# Designing a nanobody against a sigma-70 region 4 protein

The target is an RNA polymerase sigma factor 70 region 4 type 2 domain-containing protein from Planctomycetota, possibly a single domain of it.

Target sequence: MNFEAKEGFAGTDAAEQKYKTLKMAIVSLTPFDRNVLQLRWADNLSRHETASVLSRDPASVLAAENRLRSWMRERIKVAELALI

Starting nanobody, numbered sequentially along the chain: QVQLVESGGGSVQAGGSLRLSCAASGRSISLYNVAWFRQAPGKERENVAVIERLINDTYYAESVKGRFTISRDNAKNTVYLQMNSLKPEDTAVYYCAARRVWTDGLTRPEAYDYWGQGTQVTVSS

Predicted complex (target, then binder):
Amino acid sequence: MNFEAKEGFAGTDAAEQKYKTLKMAIVSLTPFDRNVLQLRWADNLSRHETASVLSRDPASVLAAENRLRSWMRERIKVAELALI
Amino acid sequence: QVQLVESGGGSVQAGGSLRLSCAASGRSISLYNVAWFRQAPGKERENVAVIERLINDTYYAESVKGRFTISRDNAKNTVYLQMNSLKPEDTAVYYCAARRVWTDGLTRPEAYDYWGQGTQVTVSS
């Protein structure tokens, strides 16, 4: 992980930093969770369609969805606290 | 099913540039991780570049790093390979390939489900 500092208070800088943070978070996901994120929310496949594409049980997809929801909620909370 | 057609190949002198296109039809190219491979006569097919679909991360073989750039234009349903500072060693048939599901093995030809027919690039000294 690169920690080169890039200072700025403009809205463009804030948006750019938010994107970089999201990108690094996605890279840290397991392959399965990354694919569930992609298929369920980026591609809008159903849980069953996602399970079929990944050759896994729908229950495994649901578990990943729950992990991803908790993970996303925590990141939003951290971002809001950082703004205070 | 996605169909891939490469174009933009040809003959160029060393130091020149070419831009290859991989045009997709049947499905949106944005659904796929896309790679360029090349195969010179008598050699194994080798990865040149990869563009990951979700976050657009790119990978380049060491032999082309700094000279080649992969990019995606979803509006044109096309992936490009910009090839600069071409060398005779770059002479090969270039193929684009696509795979929907992400994996850490995207540099291996076996990972890909869909392939174009290839376009010839010839670099003369």

All structures and binding effects here are computed predictions, and none is an experimental measurement.

## Round 1

With Leu54Asp + Ile55Glu, the modelled interface deteriorates relative to the starting design, our first reference. In the binder's CDR2 loop, Leu54 packs against target Ile26 and Gln38, and Ile55 against target Lys23 and Ile26. The variant has no reliable pose. Carboxylates are costly to remove from water, so they probably suit this largely nonpolar patch poorly, although the two edits cannot be judged separately.

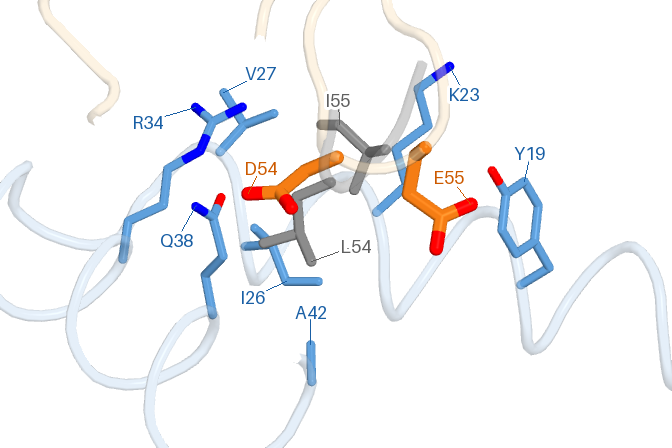
Leu54Asp + Ile55Glu laid onto the reference pose near target Lys23, Ile26 and Gln38, with old side chains gray, new ones orange and target residues blue. Dashes in these pictures mark polar contacts in a single prediction; the discussion ignores those that don't recur across predictions.

## Round 2

Arg100Lys, in CDR3, makes the modelled interface deteriorate. Binder Arg100 forms a salt bridge with target Asp43 and a backbone hydrogen bond to Gln38, whereas the lysine variant cannot be placed with confidence. Positive charge alone seems insufficient here: lysine may lack the reach and flat contact surface of arginine.

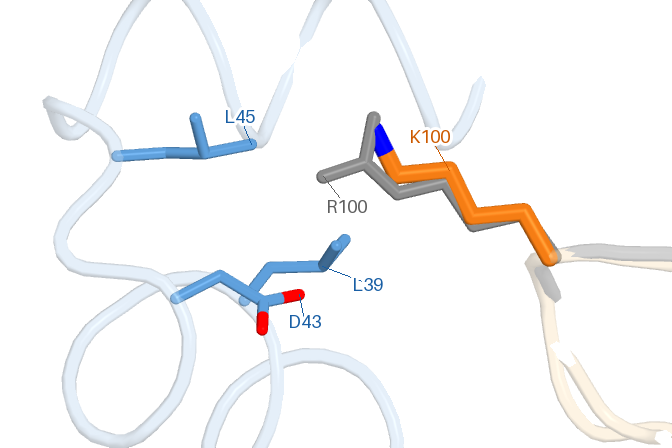
Arg100Lys beside target Leu39, Asp43 and Leu45.

## Round 3

After Asp57Arg, the modelled interface improves, and this variant becomes the reference. In CDR2, Asp57 forms a salt bridge with target Lys23. Arginine gives that up and lies against target Val27, close to the like-charged Arg34. Meanwhile, binder Leu54 gains contacts with target Phe3 and Glu4, and binder Ile55 with Arg34.

Charge pairing would suggest the opposite result. A plausible reading is that the long side chain helps the whole loop settle against the target, outweighing the lost salt bridge.

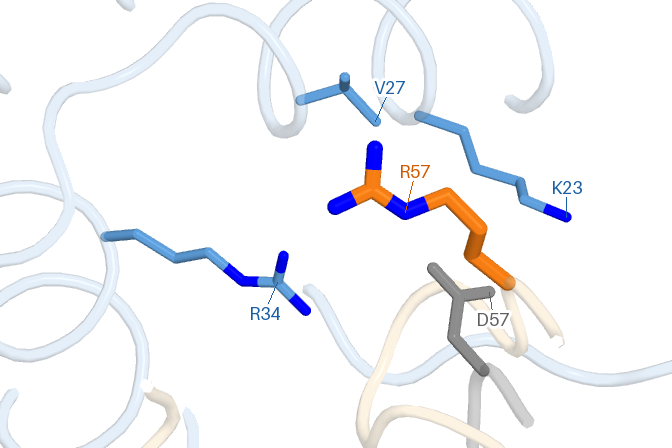
Asp57Arg with target Lys23, Val27 and Arg34.

## Round 4

The modelled interface improves with Leu54Ile + Ile55Val + Thr107Arg, and all three edits are carried forward. Ile54 keeps the leucine's contacts with target Phe3 and Gln38 but loses Glu4 and Ile26. Val55 retains a backbone hydrogen bond to target Lys23 and packing against Lys23 and Ile26, while trading Arg34 for Val27. In CDR3, neither Thr107 nor Arg107 touches the target consistently.

Compact, branched hydrophobic side chains may fit this helical surface well, but the contacts show no obvious net gain, and no single edit can take the credit.

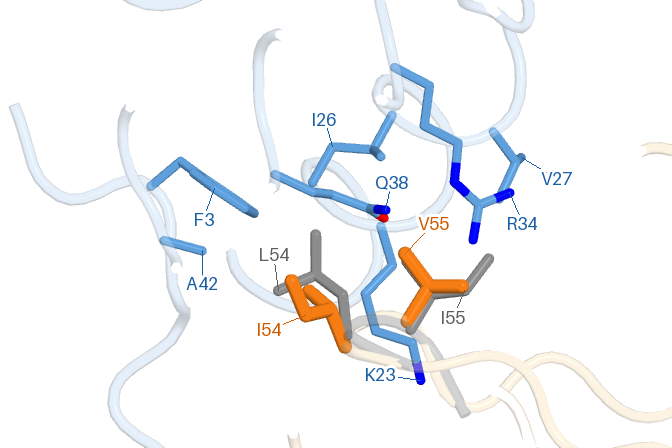
Leu54Ile + Ile55Val among target Phe3, Lys23, Ile26, Val27 and Gln38.

## Round 5

Arg100Tyr + Trp102Tyr improves the modelled interface, giving a new reference. In the preceding reference, binder Arg100 rests on target Leu39 and pairs with Asp43. Tyr100 replaces the salt bridge with a hydrogen bond and packs against Leu39, Asp43 and Val53. Also in CDR3, Tyr102 reproduces the tryptophan's packing on target Pro31 and Arg34 and its backbone hydrogen bond to Asn35. Binder Arg53 loses contact with target Gln38.

Tyrosine offers a ring for nonpolar neighbours and a hydroxyl for a carboxylate. That makes position 100 a plausible source of the gain, though the edits are not separated.

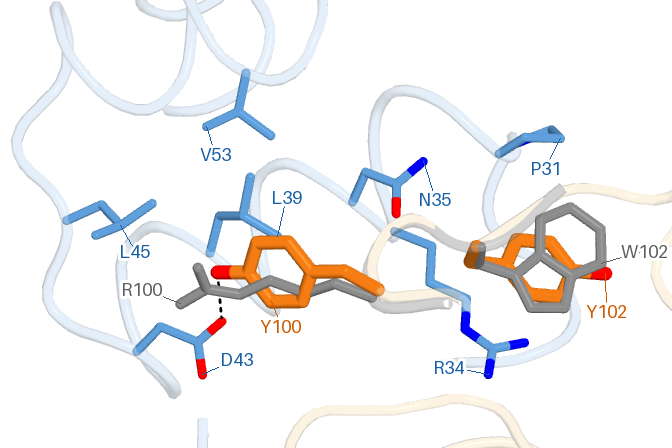
Arg100Tyr + Trp102Tyr with target Pro31, Arg34, Asn35, Leu39, Asp43 and Val53.

## Round 6

Under Arg57Tyr + Tyr102His, the modelled interface deteriorates sharply. With no dependable pose, neither the contact of binder position 57 with target Val27 nor that of position 102 with Pro31 and Arg34 can be confirmed. Histidine is aromatic, but its smaller, more polar ring may cover the proline poorly. Either edit could contribute.

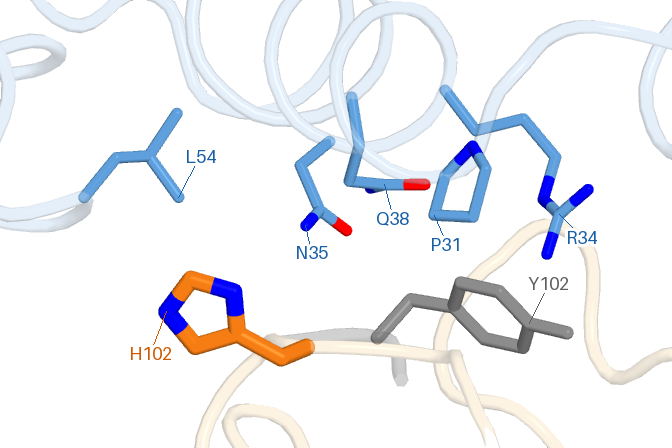
Tyr102His near target Pro31, Arg34 and Asn35.

## Round 7

Arg57Lys + Tyr102Asn causes a large deterioration in the modelled interface and leaves the binder's placement uncertain. Lysine preserves the charge at binder position 57, beside target Val27, but changes the shape. Asparagine removes the ring that lies on target Pro31 and Arg34. Losing that broad surface is a likely cost, though it is not isolated here.

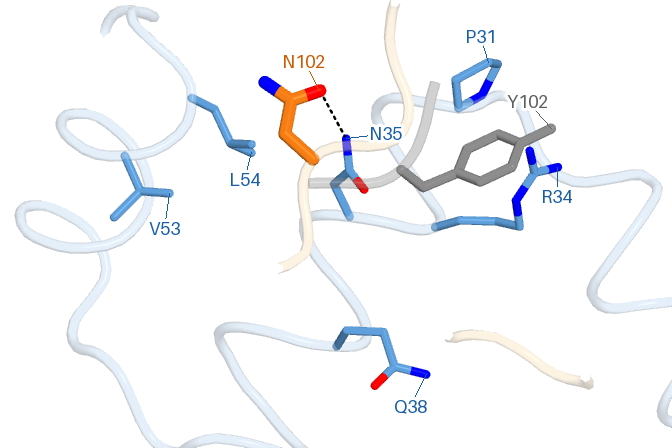
Tyr102Asn facing target Pro31, Arg34, Asn35 and Gln38.

## Round 8

The modelled interface deteriorates severely with Arg57Trp + Tyr102Glu. No convincing complex emerges. Tryptophan puts a rigid, bulky group where the binder's flexible arginine meets target Val27. Glutamate could in principle pair with target Arg34, but it would be a poor substitute for a ring against Pro31.

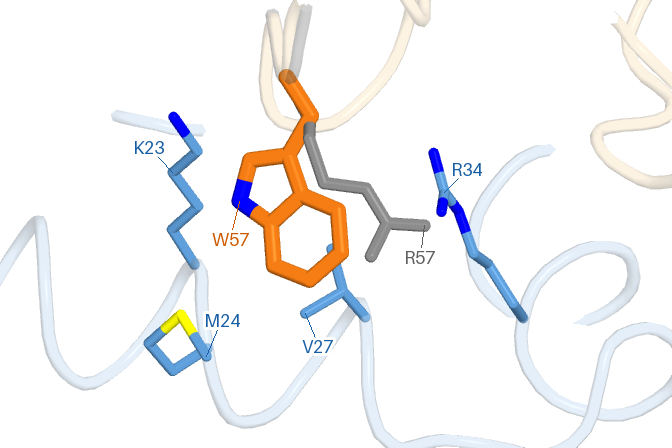
Arg57Trp laid onto the reference pose, with target Lys23, Met24, Val27 and Arg34.

## Round 9

With Arg57Tyr alone, the modelled interface deteriorates. Tyr57 keeps contact with target Val27, adds Lys23 and removes the like-charge pairing with Arg34. Elsewhere, binder Ile54 gains target Ile26 and Arg34 but loses Phe3, binder Val55 loses Val27, and binder Tyr100 loses Val53.

An edit that looks attractive locally thus seems to disturb the fit of both loops. Since a pose survives here, the greater damage in round 6 probably involves His102, alone or in combination.

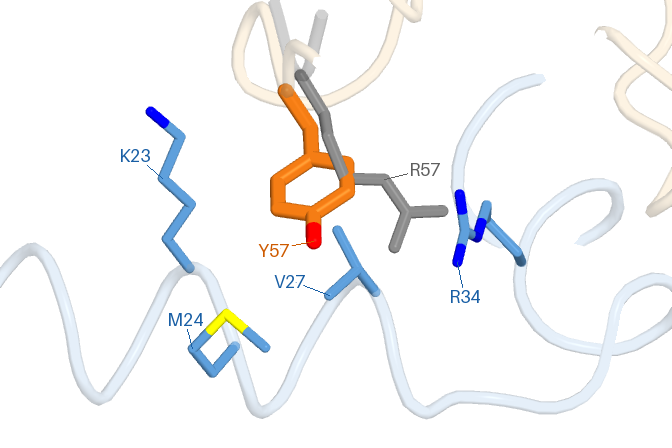
Arg57Tyr next to target Lys23, Met24, Val27 and Arg34.

## Round 10

Tyr102Met + Asp104Pro makes the modelled interface deteriorate greatly. In the reference, binder Tyr102 lies on target Pro31 and Arg34, while Asp104, further along CDR3, only grazes Pro31. The variant yields no trustworthy pose. Methionine is hydrophobic but lacks a flat face, and proline may distort the loop, so both are suspects.

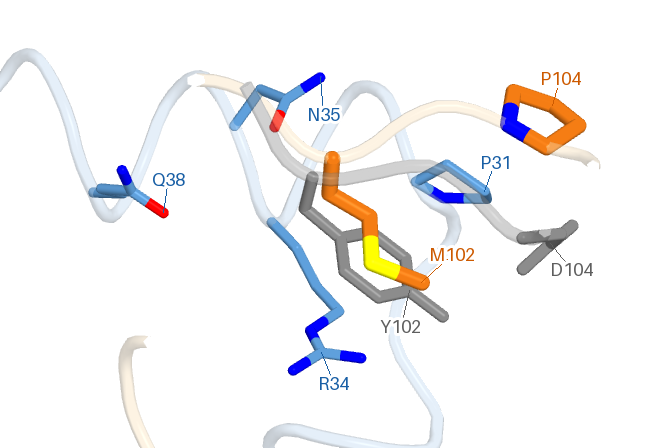
Tyr102Met + Asp104Pro by target Pro31, Arg34 and Asn35.

## Round 11

Following Tyr102Asp, the modelled interface deteriorates drastically. This single edit is enough to leave the complex without a credible pose. The tyrosine's hydrogen bond to target Asn35 is a backbone interaction, which aspartate could in principle preserve. The likelier loss is ring packing on Pro31 and Arg34, which a possible salt bridge to Arg34 apparently cannot replace.

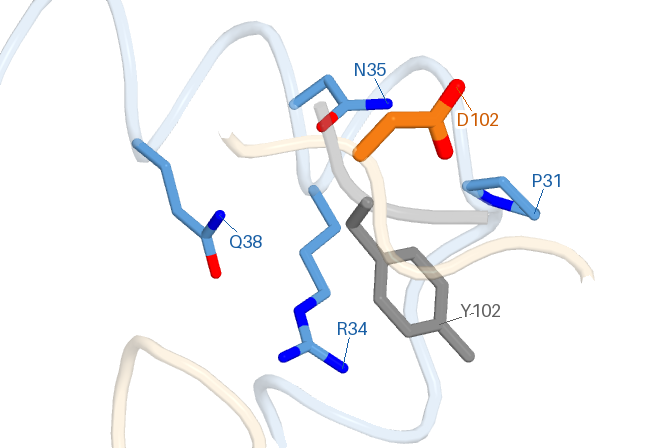
Tyr102Asp laid onto the reference pose, facing target Pro31, Arg34 and Asn35.

## Round 12

Ile54Leu + Tyr102Ile + Asp104Glu brings a steep deterioration of the modelled interface, with no secure placement on the target. Binder position 54, which contacts target Phe3 and Gln38, holds leucine in earlier references, and Glu104 only lengthens a peripheral acid. Suspicion therefore falls on Ile102, whose branched shape may not cover target Pro31 and Arg34 as a ring does. The combination cannot prove this.

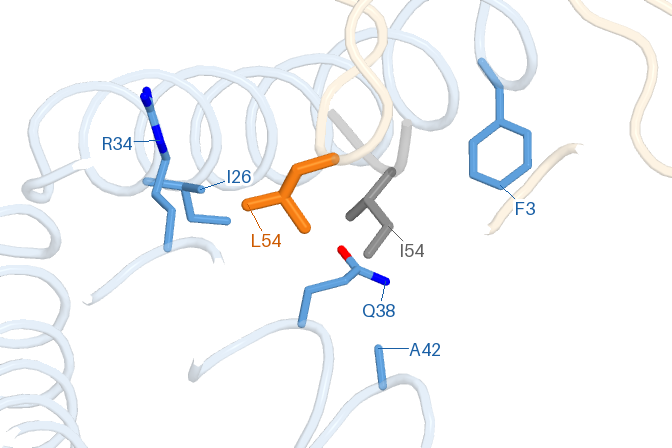
Ile54Leu with target Phe3, Ile26, Arg34 and Gln38.

## Round 13

With Glu52Asp + Arg53Met + Tyr102Trp, the modelled interface deteriorates heavily, and the pose is unresolved. The reference has two CDR2 salt bridges: binder Glu52 to target Arg34, and binder Arg53 to target Asp43. Aspartate shortens the reach of the first, and methionine cannot form the second. Trp102 packs on target Pro31 and Arg34 in the starting design, so the CDR2 edits are the likelier cause.

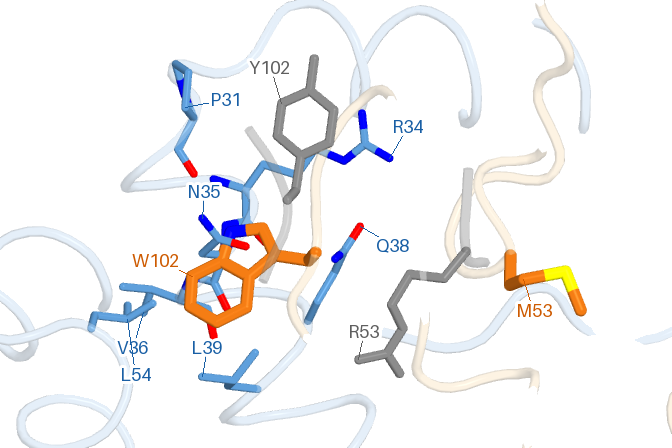
Arg53Met + Tyr102Trp laid onto the reference pose, near target Pro31, Arg34, Gln38 and Leu39.

## Round 14

Tyr102Phe leaves the modelled interface essentially unchanged, and the reference keeps its tyrosine. Phe102 preserves the packing on target Pro31 and Arg34 and the backbone hydrogen bond to Asn35, although binder Ile54 loses target Phe3. Set beside round 11, this suggests that the ring matters at position 102 and the hydroxyl is dispensable.

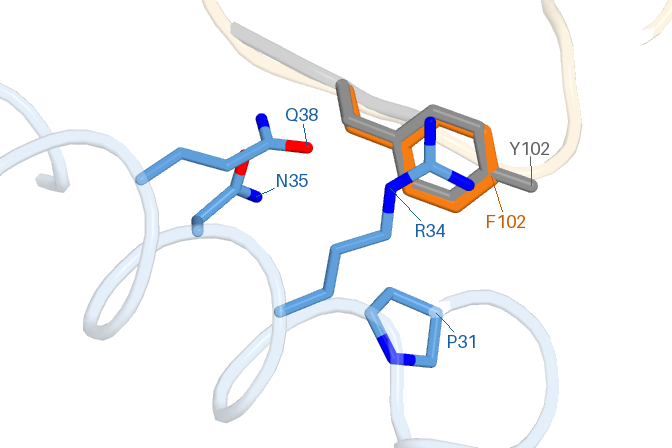
Tyr102Phe against target Pro31, Arg34 and Asn35.

## Round 15

The modelled interface deteriorates strongly under Tyr100Leu + Asp104Ser. Binder Leu100 merely brushes target Leu39 and Asp43, losing the tyrosine's hydrogen bond and its contact with Val53. Ser104 gives up a marginal contact with target Pro31. Binder Arg53 regains target Gln38, while Ile54 loses Phe3.

Leucine seems too short for this site and offers Asp43 no polar partner. An effect of Ser104 on the loop remains possible.

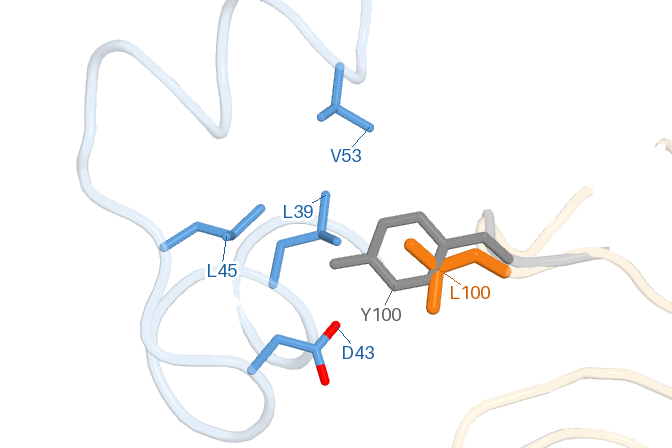
Tyr100Leu with target Leu39, Asp43, Leu45 and Val53.

## Round 16

Glu52Thr + Asn56Asp + Tyr102Trp produces a major deterioration in the modelled interface, and no pose is well supported. Threonine cannot make binder Glu52's salt bridge to target Arg34. Asp56 adds a charge at a CDR2 position that hardly reaches target Lys23. As in round 13, Glu52 is replaced, which hints that its salt bridge matters. Both variants also restore Trp102, however, which might fit less well among the newer residues.

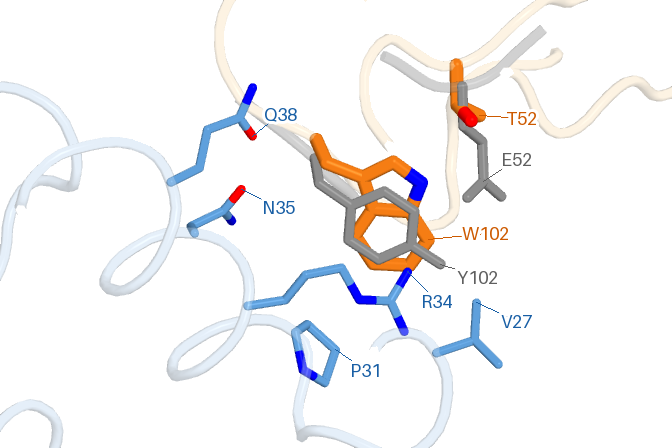
Glu52Thr + Tyr102Trp near target Val27, Pro31, Arg34 and Asn35.

## Round 17

After Tyr102Lys + Asp104Phe, the modelled interface deteriorates substantially, leaving the binding geometry undetermined. Lysine replaces the binder's ring on target Pro31 and Arg34 with a flexible chain carrying the same charge as Arg34. A new ring at position 104, on the edge of the interface by Pro31, apparently does not compensate and may bring its own cost.

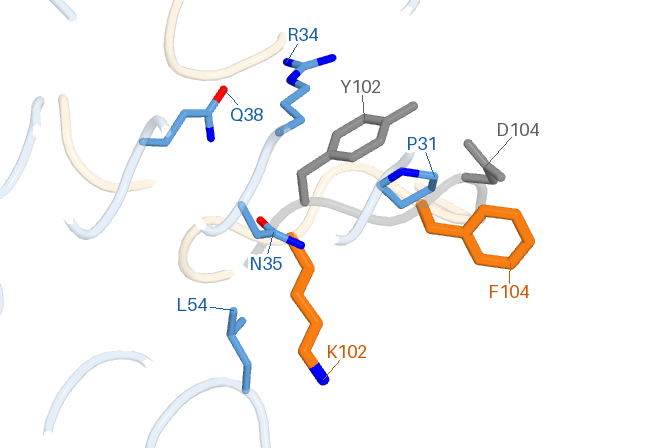
Tyr102Lys + Asp104Phe laid onto the reference pose, beside target Pro31, Arg34 and Asn35.

## The resulting design

The best design is the reference from round 5, carrying Leu54Ile + Ile55Val + Asp57Arg + Arg100Tyr + Trp102Tyr + Thr107Arg. Its modelled interface is confidently predicted and greatly improved over the start.

Final sequence: QVQLVESGGGSVQAGGSLRLSCAASGRSISLYNVAWFRQAPGKERENVAVIERIVNRTYYAESVKGRFTISRDNAKNTVYLQMNSLKPEDTAVYYCAARYVYTDGLRRPEAYDYWGQGTQVTVSS

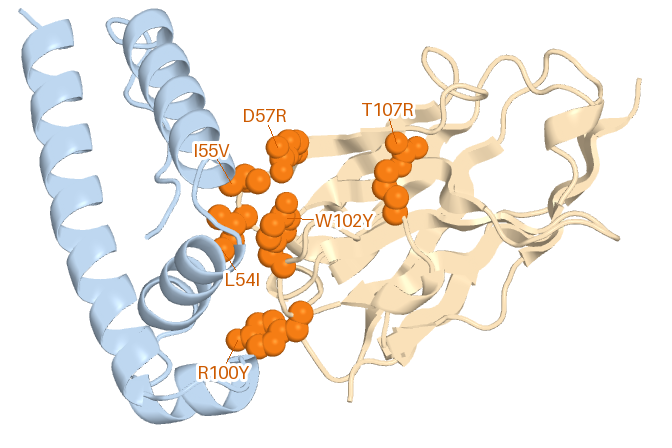
The whole final complex, with the target pale blue, the binder pale orange and side chains that differ from the start as orange spheres.

## What this target wants from a binder

In CDR3, the predictions favor a broad aromatic ring at binder position 102, lying on target Pro31 and Arg34. Tyrosine and phenylalanine serve about equally, and tryptophan makes the same contacts in earlier references. Position 100 appears to need a long side chain that can both pack and bond to target Asp43, as tyrosine does while reaching Leu39 and Val53. Between them, binder Val101 packs on the target's Leu54.

In CDR2, the predictions favor branched hydrophobic residues at binder positions 54 and 55, covering target Phe3, Gln38, Lys23, Ile26 and Val27. Arginine is preferred at 57, despite the nearby target Arg34. The salt bridges from binder Glu52 to target Arg34 and from binder Arg53 to target Asp43 look worth keeping, though neither is tested alone.

The predictions argue against a pair of acids at 54 and 55, aspartate or tyrosine at 57, lysine or probably leucine at 100, and giving up the large ring at 102. Most replacements at 102 come with other edits, but every variant with histidine or a nonaromatic residue there has a far poorer modelled interface.